# Reading an antibody interface on a Tat signal domain protein

The surface covered here is a helix, a turn and a second helix. On the target, M31 to A34 end one helix, G35 to S38 form a loop, and L39, R43, D55, V59, Q62, A63 and E66 lie on the helices that follow. The patch mixes exposed backbone, small nonpolar side chains and charges of both signs.

The target is a twin-arginine translocation signal domain-containing protein from an Acidobacteriota bacterium: MQPITRRKFSQIISAAGLAGTALLETMYAEMQDAGGISLESVRSFLALSGTKVQDDQIVSVQASLERALDSMKRIRDRTVPQNREPAVIFRVRR

The binder is an antibody Fv, with heavy-chain residues marked H: and light-chain residues L:, each chain numbered sequentially. Unprefixed residues belong to the target. The starting design is: VH: EVQLQQSGAELVKPGASVKLSCKASGYTFTDSVMHWVKQRPGRGLEWIGRINAGSDRTKYNLKFKSKATLTVDKPSSTAYMQLSSLTSEDSAVYYCARQQIGFYWTLDYWGQGTTLTVSS VL: QAVVTQESALTTSPGETVTLTCRSSTGAKISDYYVNWVQEKPRHLFTGLIGGTSYRVPGVPARFSGSLIGNKAALTITGAQTEDEAIYFCALIDIHYVVFGGGTKLTVL

This is the structural model for those sequences.
Amino acid sequence: MQPITRRKFSQIISAAGLAGTALLETMYAEMQDAGGISLESVRSFLALSGTKVQDDQIVSVQASLERALDSMKRIRDRTVPQNREPAVIFRVRR
Amino acid sequence: EVQLQQSGAELVKPGASVKLSCKASGYTFTDSVMHWVKQRPGRGLEWIGRINAGSDRTKYNLKFKSKATLTVDKPSSTAYMQLSSLTSEDSAVYYCARQQIGFYWTLDYWGQGTTLTVSS
Amino acid sequence: QAVVTQESALTTSPGETVTLTCRSSTGAKISDYYVNWVQEKPRHLFTGLIGGTSYRVPGVPARFSGSLIGNKAALTITGAQTEDEAIYFCALIDIHYVVFGGGTKLTVL
Repeated sequence: MQPITRRKFSQIISAAGLAGTALLETMYAEMQDAGGISLESVRSFLALSGTKVQDDQIVSVQASLERALDSMKRIRDRTVPQNREPAVIFRVRR
Repeated sequence: EVQLQQSGAELVKPGASVKLSCKASGYTFTDSVMHWVKQRPGRGLEWIGRINAGSDRTKYNLKFKSKATLTVDKPSSTAYMQLSSLTSEDSAVYYCARQQIGFYWTLDYWGQGTTLTVSS
Repeated sequence: QAVVTQESALTTSPGETVTLTCRSSTGAKISDYYVNWVQEKPRHLFTGLIGGTSYRVPGVPARFSGSLIGNKAALTITGAQTEDEAIYFCALIDIHYVVFGGGTKLTVL
């Protein structure tokens, strides 16, 4: 299974509309709390994408999602004045 | 290189409090989570809790929620654990361990441990 | 929260392949957790080896590998060496907690 790029992550979230937005907010909150996302959130993402994976592949999906979320946070932090309230910027970092 | 340098051994009396430290170097401290672990002889490892060094958000094992307080000092890249109302059950070696974002929730680097002895 | 079961002790010889296992004592699905393997050597020297199924911490020898086998996590040492004599802990990790197994003492004779 290919790693999930920031671009592909954003495409899947956008295509899922309100459900995608709600999941993104959940994942971001989990990253702020725990520095990582729950396996429940990984399974929810896979459900939105229509992708089925074996149980032993779920952890690699989780790692790809966390890297995508962290990249999105770093892009946001470079382009927003310093404050306590996050602003999310959906742009591919590189 | 990544290093976690813990504070030295502590000998304290019952009822006191102690603050243990874990100084990180060789990586971006605020992009990580610090975990704290207790080891007693013959009793294995017990997870105390974690603190996200960037957000200051904490999570505690319920067993330790009224015992331990986790904090960070971002300018010095140092994590702290305060243990309160010490008893002989708190005598142990305490470790800090790093979790890096996007690396499989891996506790990859561990401090050398701090021995705490609670004795009257 | 889960109780984690490991073999208490295993003995192997240099050059042999040995597999350590880790499971939830409650029967919970191992795929619901982020599994870690950690090595303890004398004088409290702890080293992270494996996170998840495929991630080997940089600097860890390639003879160490992690996998899922049925409803267990496994740490395999392919071609064990005398310096691999140590205690090996698995940890089951989720967003709410971390639970360590009791550790497996590996003896290499």

Every structure and every effect below is computed, the effects from a predicted interface's score; nothing was measured. Each mutant is compared with the working design, which it replaces only if it is superior.

## H:I101D and L:Y34F

H:I101, in heavy-chain loop CDR-H3, rests on G35. L:Y34, in light-chain loop CDR-L1, bonds to the I37 backbone and covers L39 and Q62. What happens if the first becomes acidic and the second loses its hydroxyl?

Prediction: the pair is tolerated, with no real change. H:D101 hardly meets G35, and the H:R57 salt bridge with D33 disappears. L:F34 loses the hydrogen bond but adds V59. A new backbone bond from H:G102 to G35 may help offset the losses.

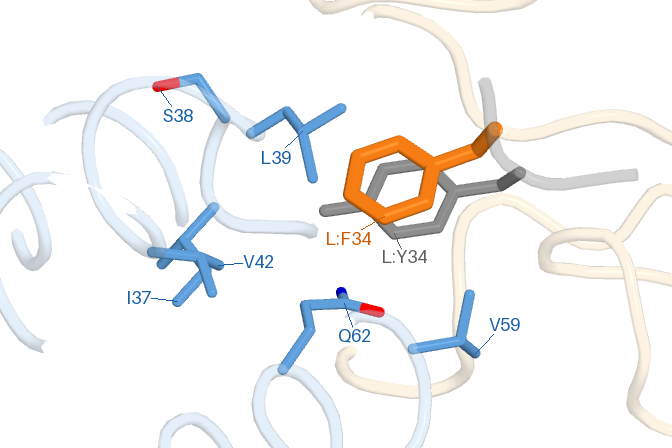
Close-up of L:Y34F near I37, L39, V59 and Q62, with the old side chain gray, the new one orange and target residues blue. Dashes in these pictures mark polar contacts in a single prediction; some don't hold up in repeat predictions, and the text doesn't count them.

## H:G102Y and L:G52W

H:G102, in CDR-H3, offers only its backbone, bonded to E66. L:G52, in CDR-L2, sits at the edge of V59. Do two large aromatics help?

Prediction: this mutant is a poorer predicted binder. Yet H:Y102 covers E66, R67 and D70 and bonds to D70, while L:W52 covers L39, I58 and V59. The backbone bond to E66 goes, but the contacts, mostly gains, do not clearly explain the drop.

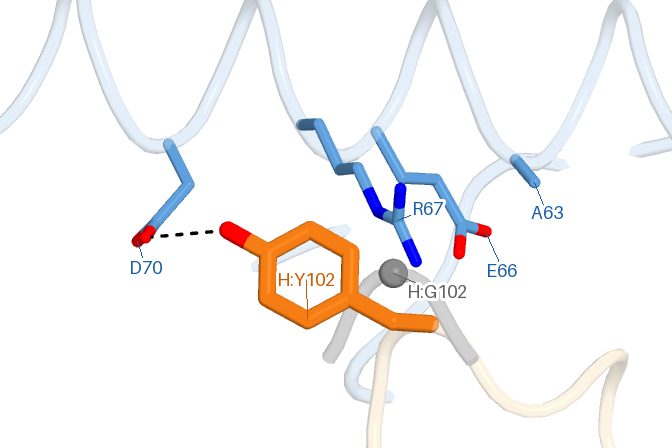
Close-up of H:G102Y near E66, R67 and D70.

## H:V33L, H:R50H and L:Y34F

H:V33 (CDR-H1) and H:R50 (CDR-H2) both lie near A34. Can they change together with L:Y34F?

Prediction: the triple mutant scores below the working design. H:L33 fills in against A34, but H:H50 leaves only a faint contact there. H:W105, in CDR-H3, also loses its side-chain bond to the I37 backbone and its packing on I37, a likely cost. The mutations are not separated, so none can be blamed alone.

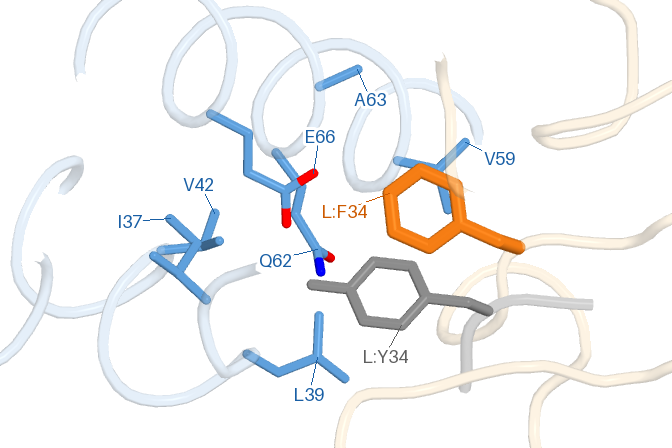
Close-up of L:Y34F near L39, V59 and Q62.

## L:Y34W and L:I95L

L:I95, in CDR-L3, touches E30, A34 and S38. Does a larger ring at L:34 combine well with a reshaped aliphatic at L:95?

Prediction: the change is tolerated and the score stays level. L:W34 gives up the bond to the I37 backbone but covers V59 as well as L39 and Q62. L:L95 keeps E30 and S38 and loses A34. Extra aromatic surface plausibly balances the lost polar contact.

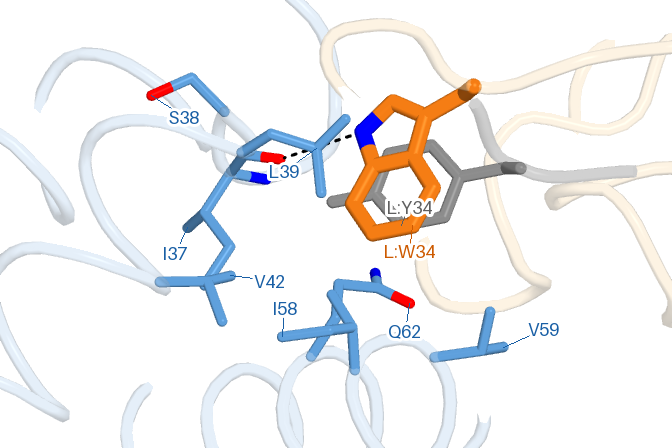
Close-up of L:Y34W near L39, V59 and Q62.

## H:N52D and L:D32R

H:N52, in CDR-H2, uses its side chain to bond the backbone of M31 and Q32. L:D32, in CDR-L1, forms a salt bridge with R43. What if one gains a negative charge and the other flips to positive?

Prediction: the pair is strongly damaging. The model no longer settles on a dependable pose, so no new contacts can be read. One likely factor is that L:R32 would set like charge against R43, though H:N52D was not tested apart from it.

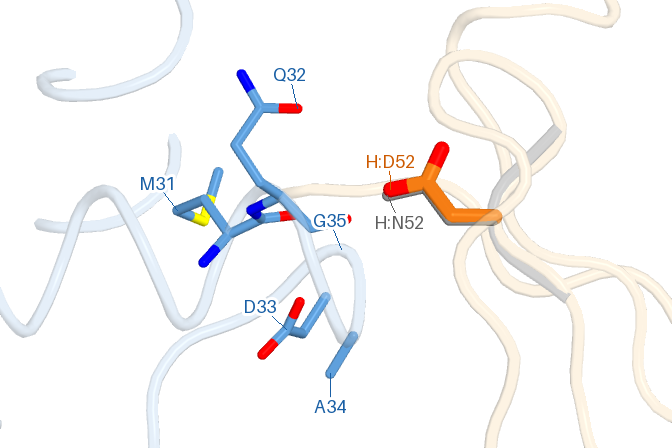
Close-up of H:N52D, laid onto the earlier design's pose, near M31, Q32 and D33.

## H:R50Y, H:R57K and H:I101R

H:R57, in CDR-H2, pairs with D33. Can it shrink to lysine while H:50 becomes aromatic and H:101 basic?

Prediction: yes, this mutant is tolerated, neither gaining nor losing noticeably. H:Y50 covers D33 and A34, and H:R101 reaches M31 as well as G35. H:K57 still rests on D33, without the modelled salt bridge. The added surface may make up for that loss.

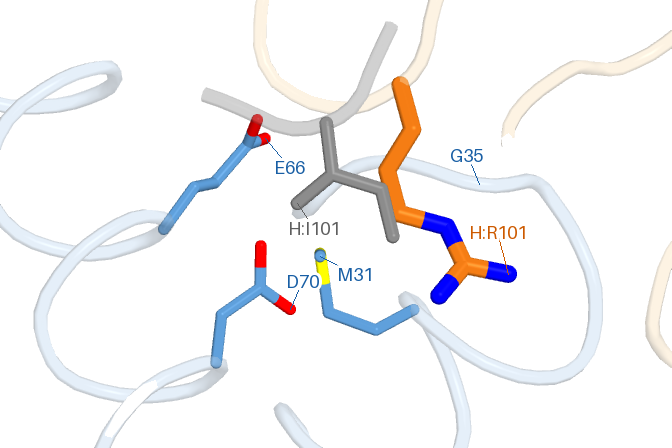
Close-up of H:I101R near M31, G35, E66 and D70.

## H:R50N and H:Y104D

H:Y104, in CDR-H3, lies on V59 and A63. Can aspartate replace it while H:R50 becomes a shorter, neutral residue?

Prediction: the result is far inferior by the score, again without a trustworthy pose. Aspartate would bring a charge to a nonpolar patch that an aromatic ring had covered, a plausible reason. H:R50N may contribute too.

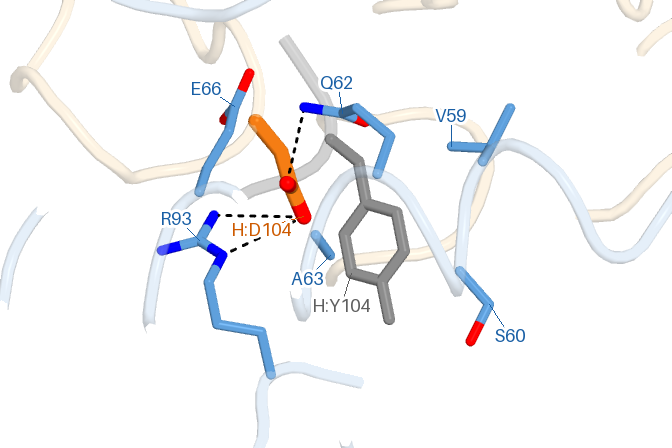
Close-up of H:Y104D near V59, Q62, A63 and E66.

## H:G102W and H:Y104L

Now H:102 goes from no side chain to the largest, while H:104 trades its ring for an aliphatic. Is that a good exchange?

Prediction: this mutant is a better predicted binder, and both mutations enter the working design. H:W102 spreads over Y28, M31, G36, I37, E66, L69 and D70, and its backbone bonds to G35. H:L104 holds Q62 and A63, and its backbone bonds to E66. H:R50 also gains a salt bridge with D33. The broad tryptophan contact probably helps, but the pair was tested together.

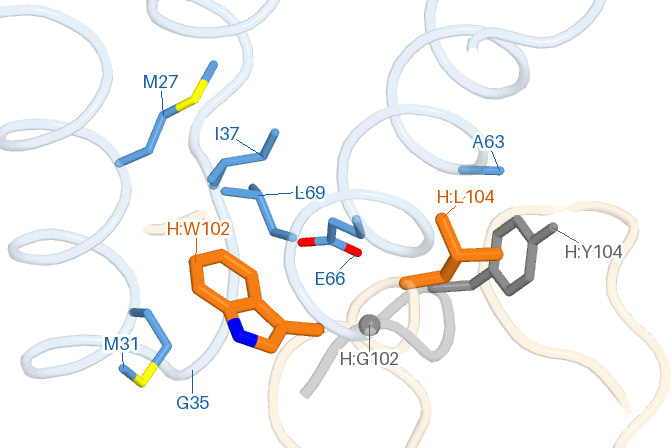
Close-up of H:G102W and H:Y104L, with the old binder laid onto the new pose, near M31, I37, E66 and L69.

## H:Q99L, H:I101P and H:L104Y

H:Q99, in CDR-H3, bonds through its side chain to the A34 backbone. Can it turn aliphatic as H:101 becomes proline and H:104 returns to tyrosine?

Prediction: the triple mutant is inferior by the score, and its pose shifts. H:L99 has no lasting contact, as expected of a side chain that cannot hydrogen bond. H:P101 keeps G35 but loses M31, H:Y104 covers V59 and A63, and H:W102 lets go of Y28 and I37.

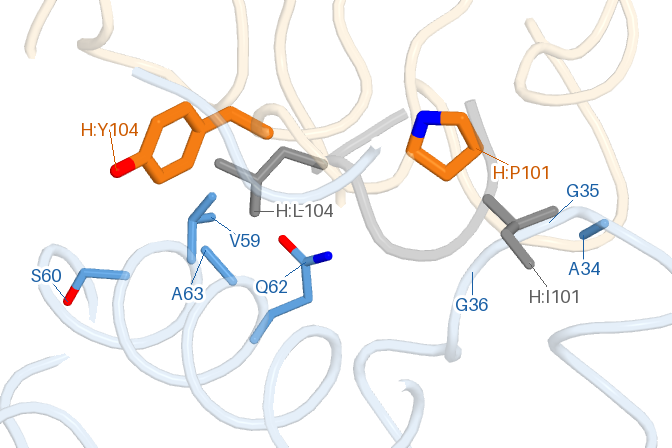
Close-up of H:L104Y and H:I101P near G35, V59, Q62 and A63.

## H:R50K and L:S31E

H:R50 now pairs with D33 and rests on A34. L:S31, in CDR-L1, lies against D55. Does keeping the charge at one site and adding an acid at the other work?

Prediction: the pair is severely damaging, and no reliable pose remains. L:E31 would place a negative charge beside acidic D55, a likely source of repulsion. Whether H:R50K alone would be harmful is unresolved.

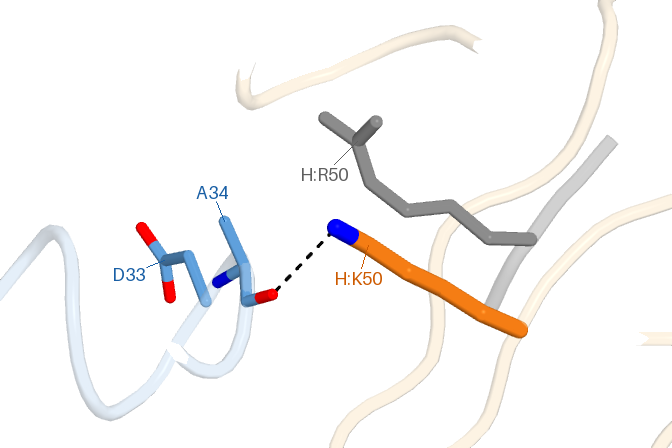
Close-up of H:R50K near D33 and A34.

## H:V33W, H:N52I and H:S55T

H:S55, like H:N52, sits in CDR-H2 and bonds through its side chain to the Q32 backbone. What if it gains a methyl group, H:52 turns aliphatic and H:33 becomes much bulkier?

Prediction: this mutant scores far below the working design, with no pose worth interpreting. Isoleucine cannot replace the side-chain hydrogen bonds of H:N52, which may account for part of the loss. The share of each mutation is unknown.

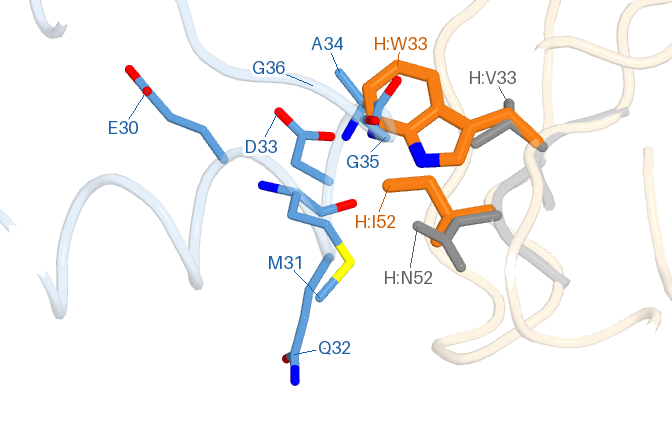
Close-up of H:N52I and H:V33W, laid onto the earlier design's pose, near M31, Q32, A34 and G35.

## H:Q99R, H:W102G and H:L104Y

This mutant restores the starting residues at H:102 and H:104 and adds arginine at H:99. Does it hold up?

Prediction: it is level with the working design. H:R99 bonds to the backbone of both A34 and G35, H:G102 bonds by its backbone to E66 and R67, and H:Y104 covers V59 and A63. H:Q99R is its only difference from the starting design, which scored lower, so the arginine's extra bonding may be useful.

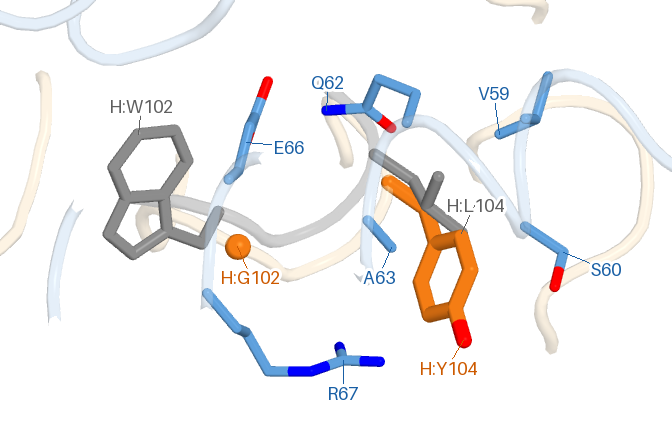
Close-up of H:W102G and H:L104Y, with the old binder laid onto the new pose, near V59, A63, E66 and R67.

## H:I101L, H:F103L and H:L104F

Three neighbors in CDR-H3 swap one nonpolar side chain for another. H:F103 only grazes E66. Is hydrophobicity enough?

Prediction: no, this is a poorer predicted binder. H:L101 loses M31, H:L103 has no lasting contact, and H:F104 covers V59 and A63 but drops the backbone bond to E66. H:W102 also loses Y28, I37 and its bond to G35. That shrinking tryptophan contact is the likeliest cost.

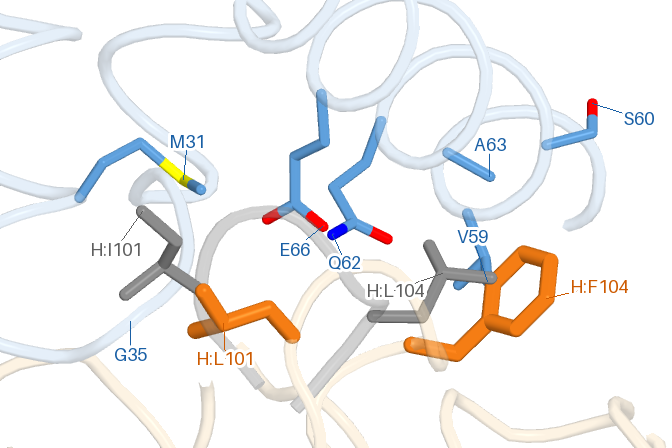
Close-up of H:L104F and H:I101L near M31, G35, V59 and A63.

## H:W102G and H:L104R

Glycine returns at H:102, this time with arginine at H:104. Can a long basic side chain fill the space?

Prediction: the pair is damaging, to a plain but not extreme degree. H:G102 only skims G35 and E66, while H:R104 rests on A63 alone. Losing the large aromatic surface probably matters, and a charge suits nonpolar A63 poorly.

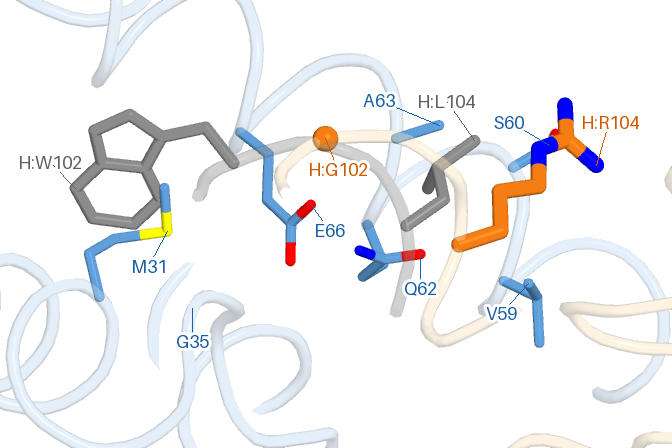
Close-up of H:W102G and H:L104R near M31, G35, A63 and E66.

## L:D32N and L:Y33N

L:D32 bridges to R43 and rests on L39. Its neighbor L:Y33 has no lasting target contact. Is the negative charge essential?

Prediction: apparently not, since the pair is tolerated. L:N32 replaces the salt bridge with a hydrogen bond to R43, so polarity may partly stand in for charge. L:N33 remains without a contact.

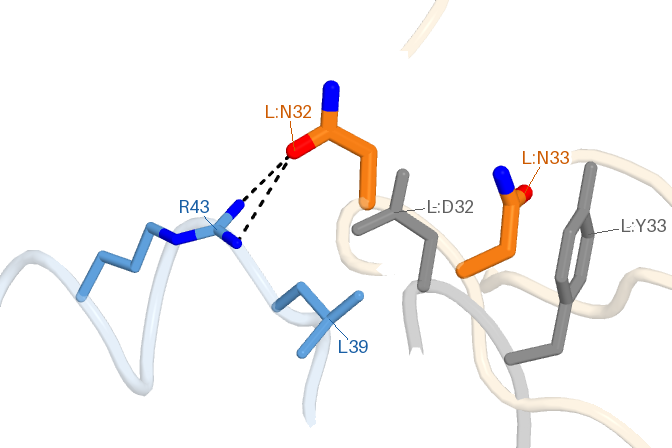
Close-up of L:D32N and L:Y33N near L39 and R43.

## H:W102Y, H:L104H and L:I95L

Can a smaller aromatic at H:102 serve, with histidine at H:104 and leucine at L:95?

Prediction: the score barely moves. H:Y102 keeps M31, E66 and D70 and bonds to D70, but gives up Y28, G36, I37 and L69. H:H104 makes only slight contacts, and L:L95 loses A34. The new polar bond may offset some lost surface.

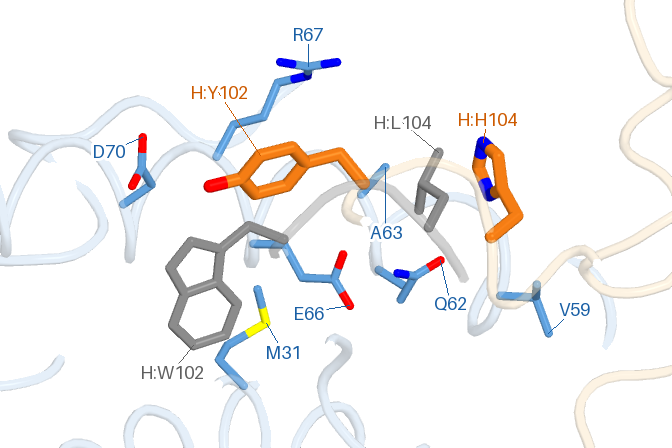
Close-up of H:W102Y and H:L104H near M31, A63, E66 and D70.

## H:I101N and L:Y34P

L:Y34 now bonds to Q62 and covers L39. What if proline takes its place and H:I101 becomes polar?

Prediction: the mutant is superior by the score, and both mutations join the working design. H:N101 still touches M31 and G35. L:P34 gives up L39 and Q62 for V59, while H:V33 settles on A34. These modest changes do not explain the gain.

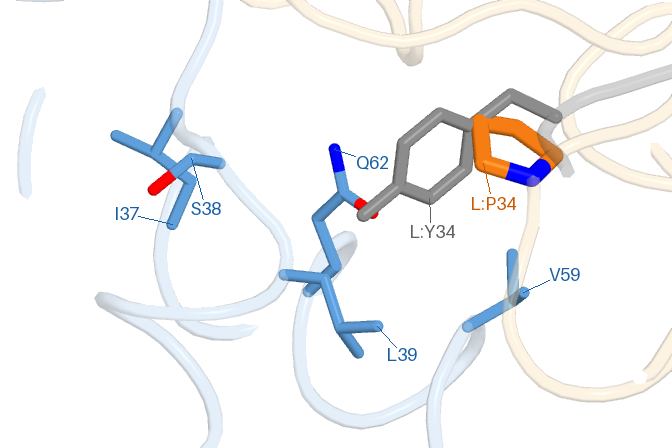
Close-up of L:Y34P near L39, V59 and Q62.

## H:L104Y, L:D32M and L:I95P

Tyrosine returns at H:104, now beside H:W102. L:32 gives up its charge for methionine, and L:95 becomes proline. Better together?

Prediction: the triple mutant scores above the working design, and all three mutations are kept. H:Y104 covers A63 and R67. L:M32 trades the R43 salt bridge for contacts with L39 and D55, and L:P95 keeps only S38. H:R50 adds a side-chain bond to the D33 backbone. Methionine's nonpolar surface suits L39, but the gain cannot be assigned to one mutation.

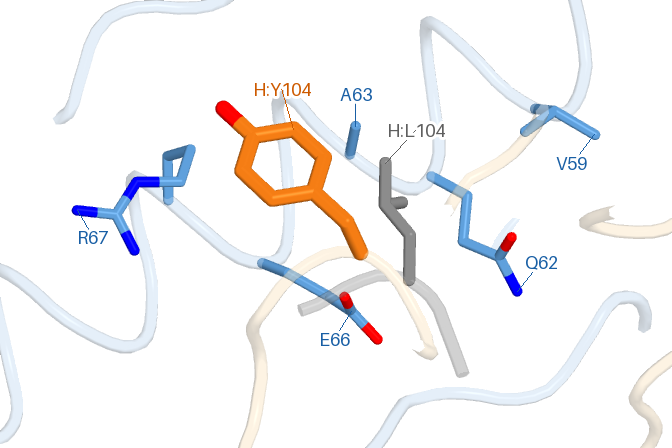
Close-up of H:L104Y near V59, A63, E66 and R67.

## The design that emerges

This last mutant is the overall best, and is predicted to be far superior to the starting design: VH: EVQLQQSGAELVKPGASVKLSCKASGYTFTDSVMHWVKQRPGRGLEWIGRINAGSDRTKYNLKFKSKATLTVDKPSSTAYMQLSSLTSEDSAVYYCARQQNWFYWTLDYWGQGTTLTVSS VL: QAVVTQESALTTSPGETVTLTCRSSTGAKISMYPVNWVQEKPRHLFTGLIGGTSYRVPGVPARFSGSLIGNKAALTITGAQTEDEAIYFCALIDPHYVVFGGGTKLTVL

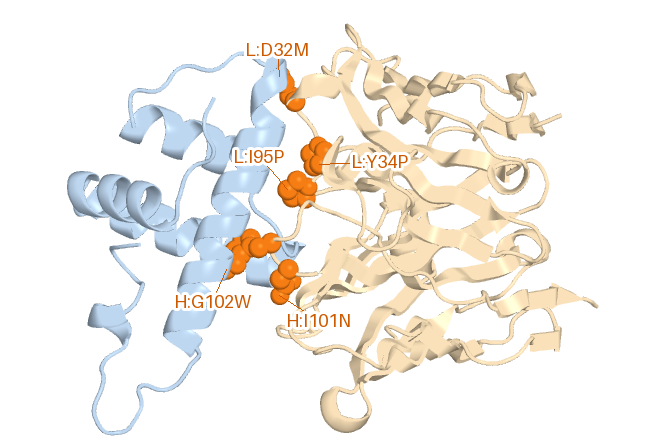
The whole final complex, with the target pale blue, the binder pale orange and side chains that differ from the start as orange spheres.

## What this target wants from a binder

The predictions favor a polar grip on the end of the first helix. H:N52 and H:S55 bond to the backbone of M31 and Q32, and H:Q99 to that of A34. Both mutants that changed H:N52 fell far, though always with other mutations. At H:99, a side chain able to hydrogen bond looks wise: arginine was tolerated, while leucine appeared in a poorer mutant.

Near D33, arginine at H:50 and H:57 is the safest choice. Asparagine or lysine at H:50 came with severe losses and histidine with a smaller one, but tyrosine was tolerated, so a positive charge there is not strictly required.

Across the loop and second helix, a large aromatic at H:102 is favored, with tryptophan the broadest in contact. It depends on its partners: tyrosine there did poorly in one combination and held level in another. At H:104, tyrosine works well beside H:W102, while aspartate and arginine appeared only in losing mutants.

The light chain is more flexible. L:32 accepts asparagine or methionine, L:34 accepts several rings and does best as proline, and L:95 accepts leucine or proline, all within combinations. What to avoid is a basic residue facing R43 or an acidic one beside D55, with the caution that neither was tested alone.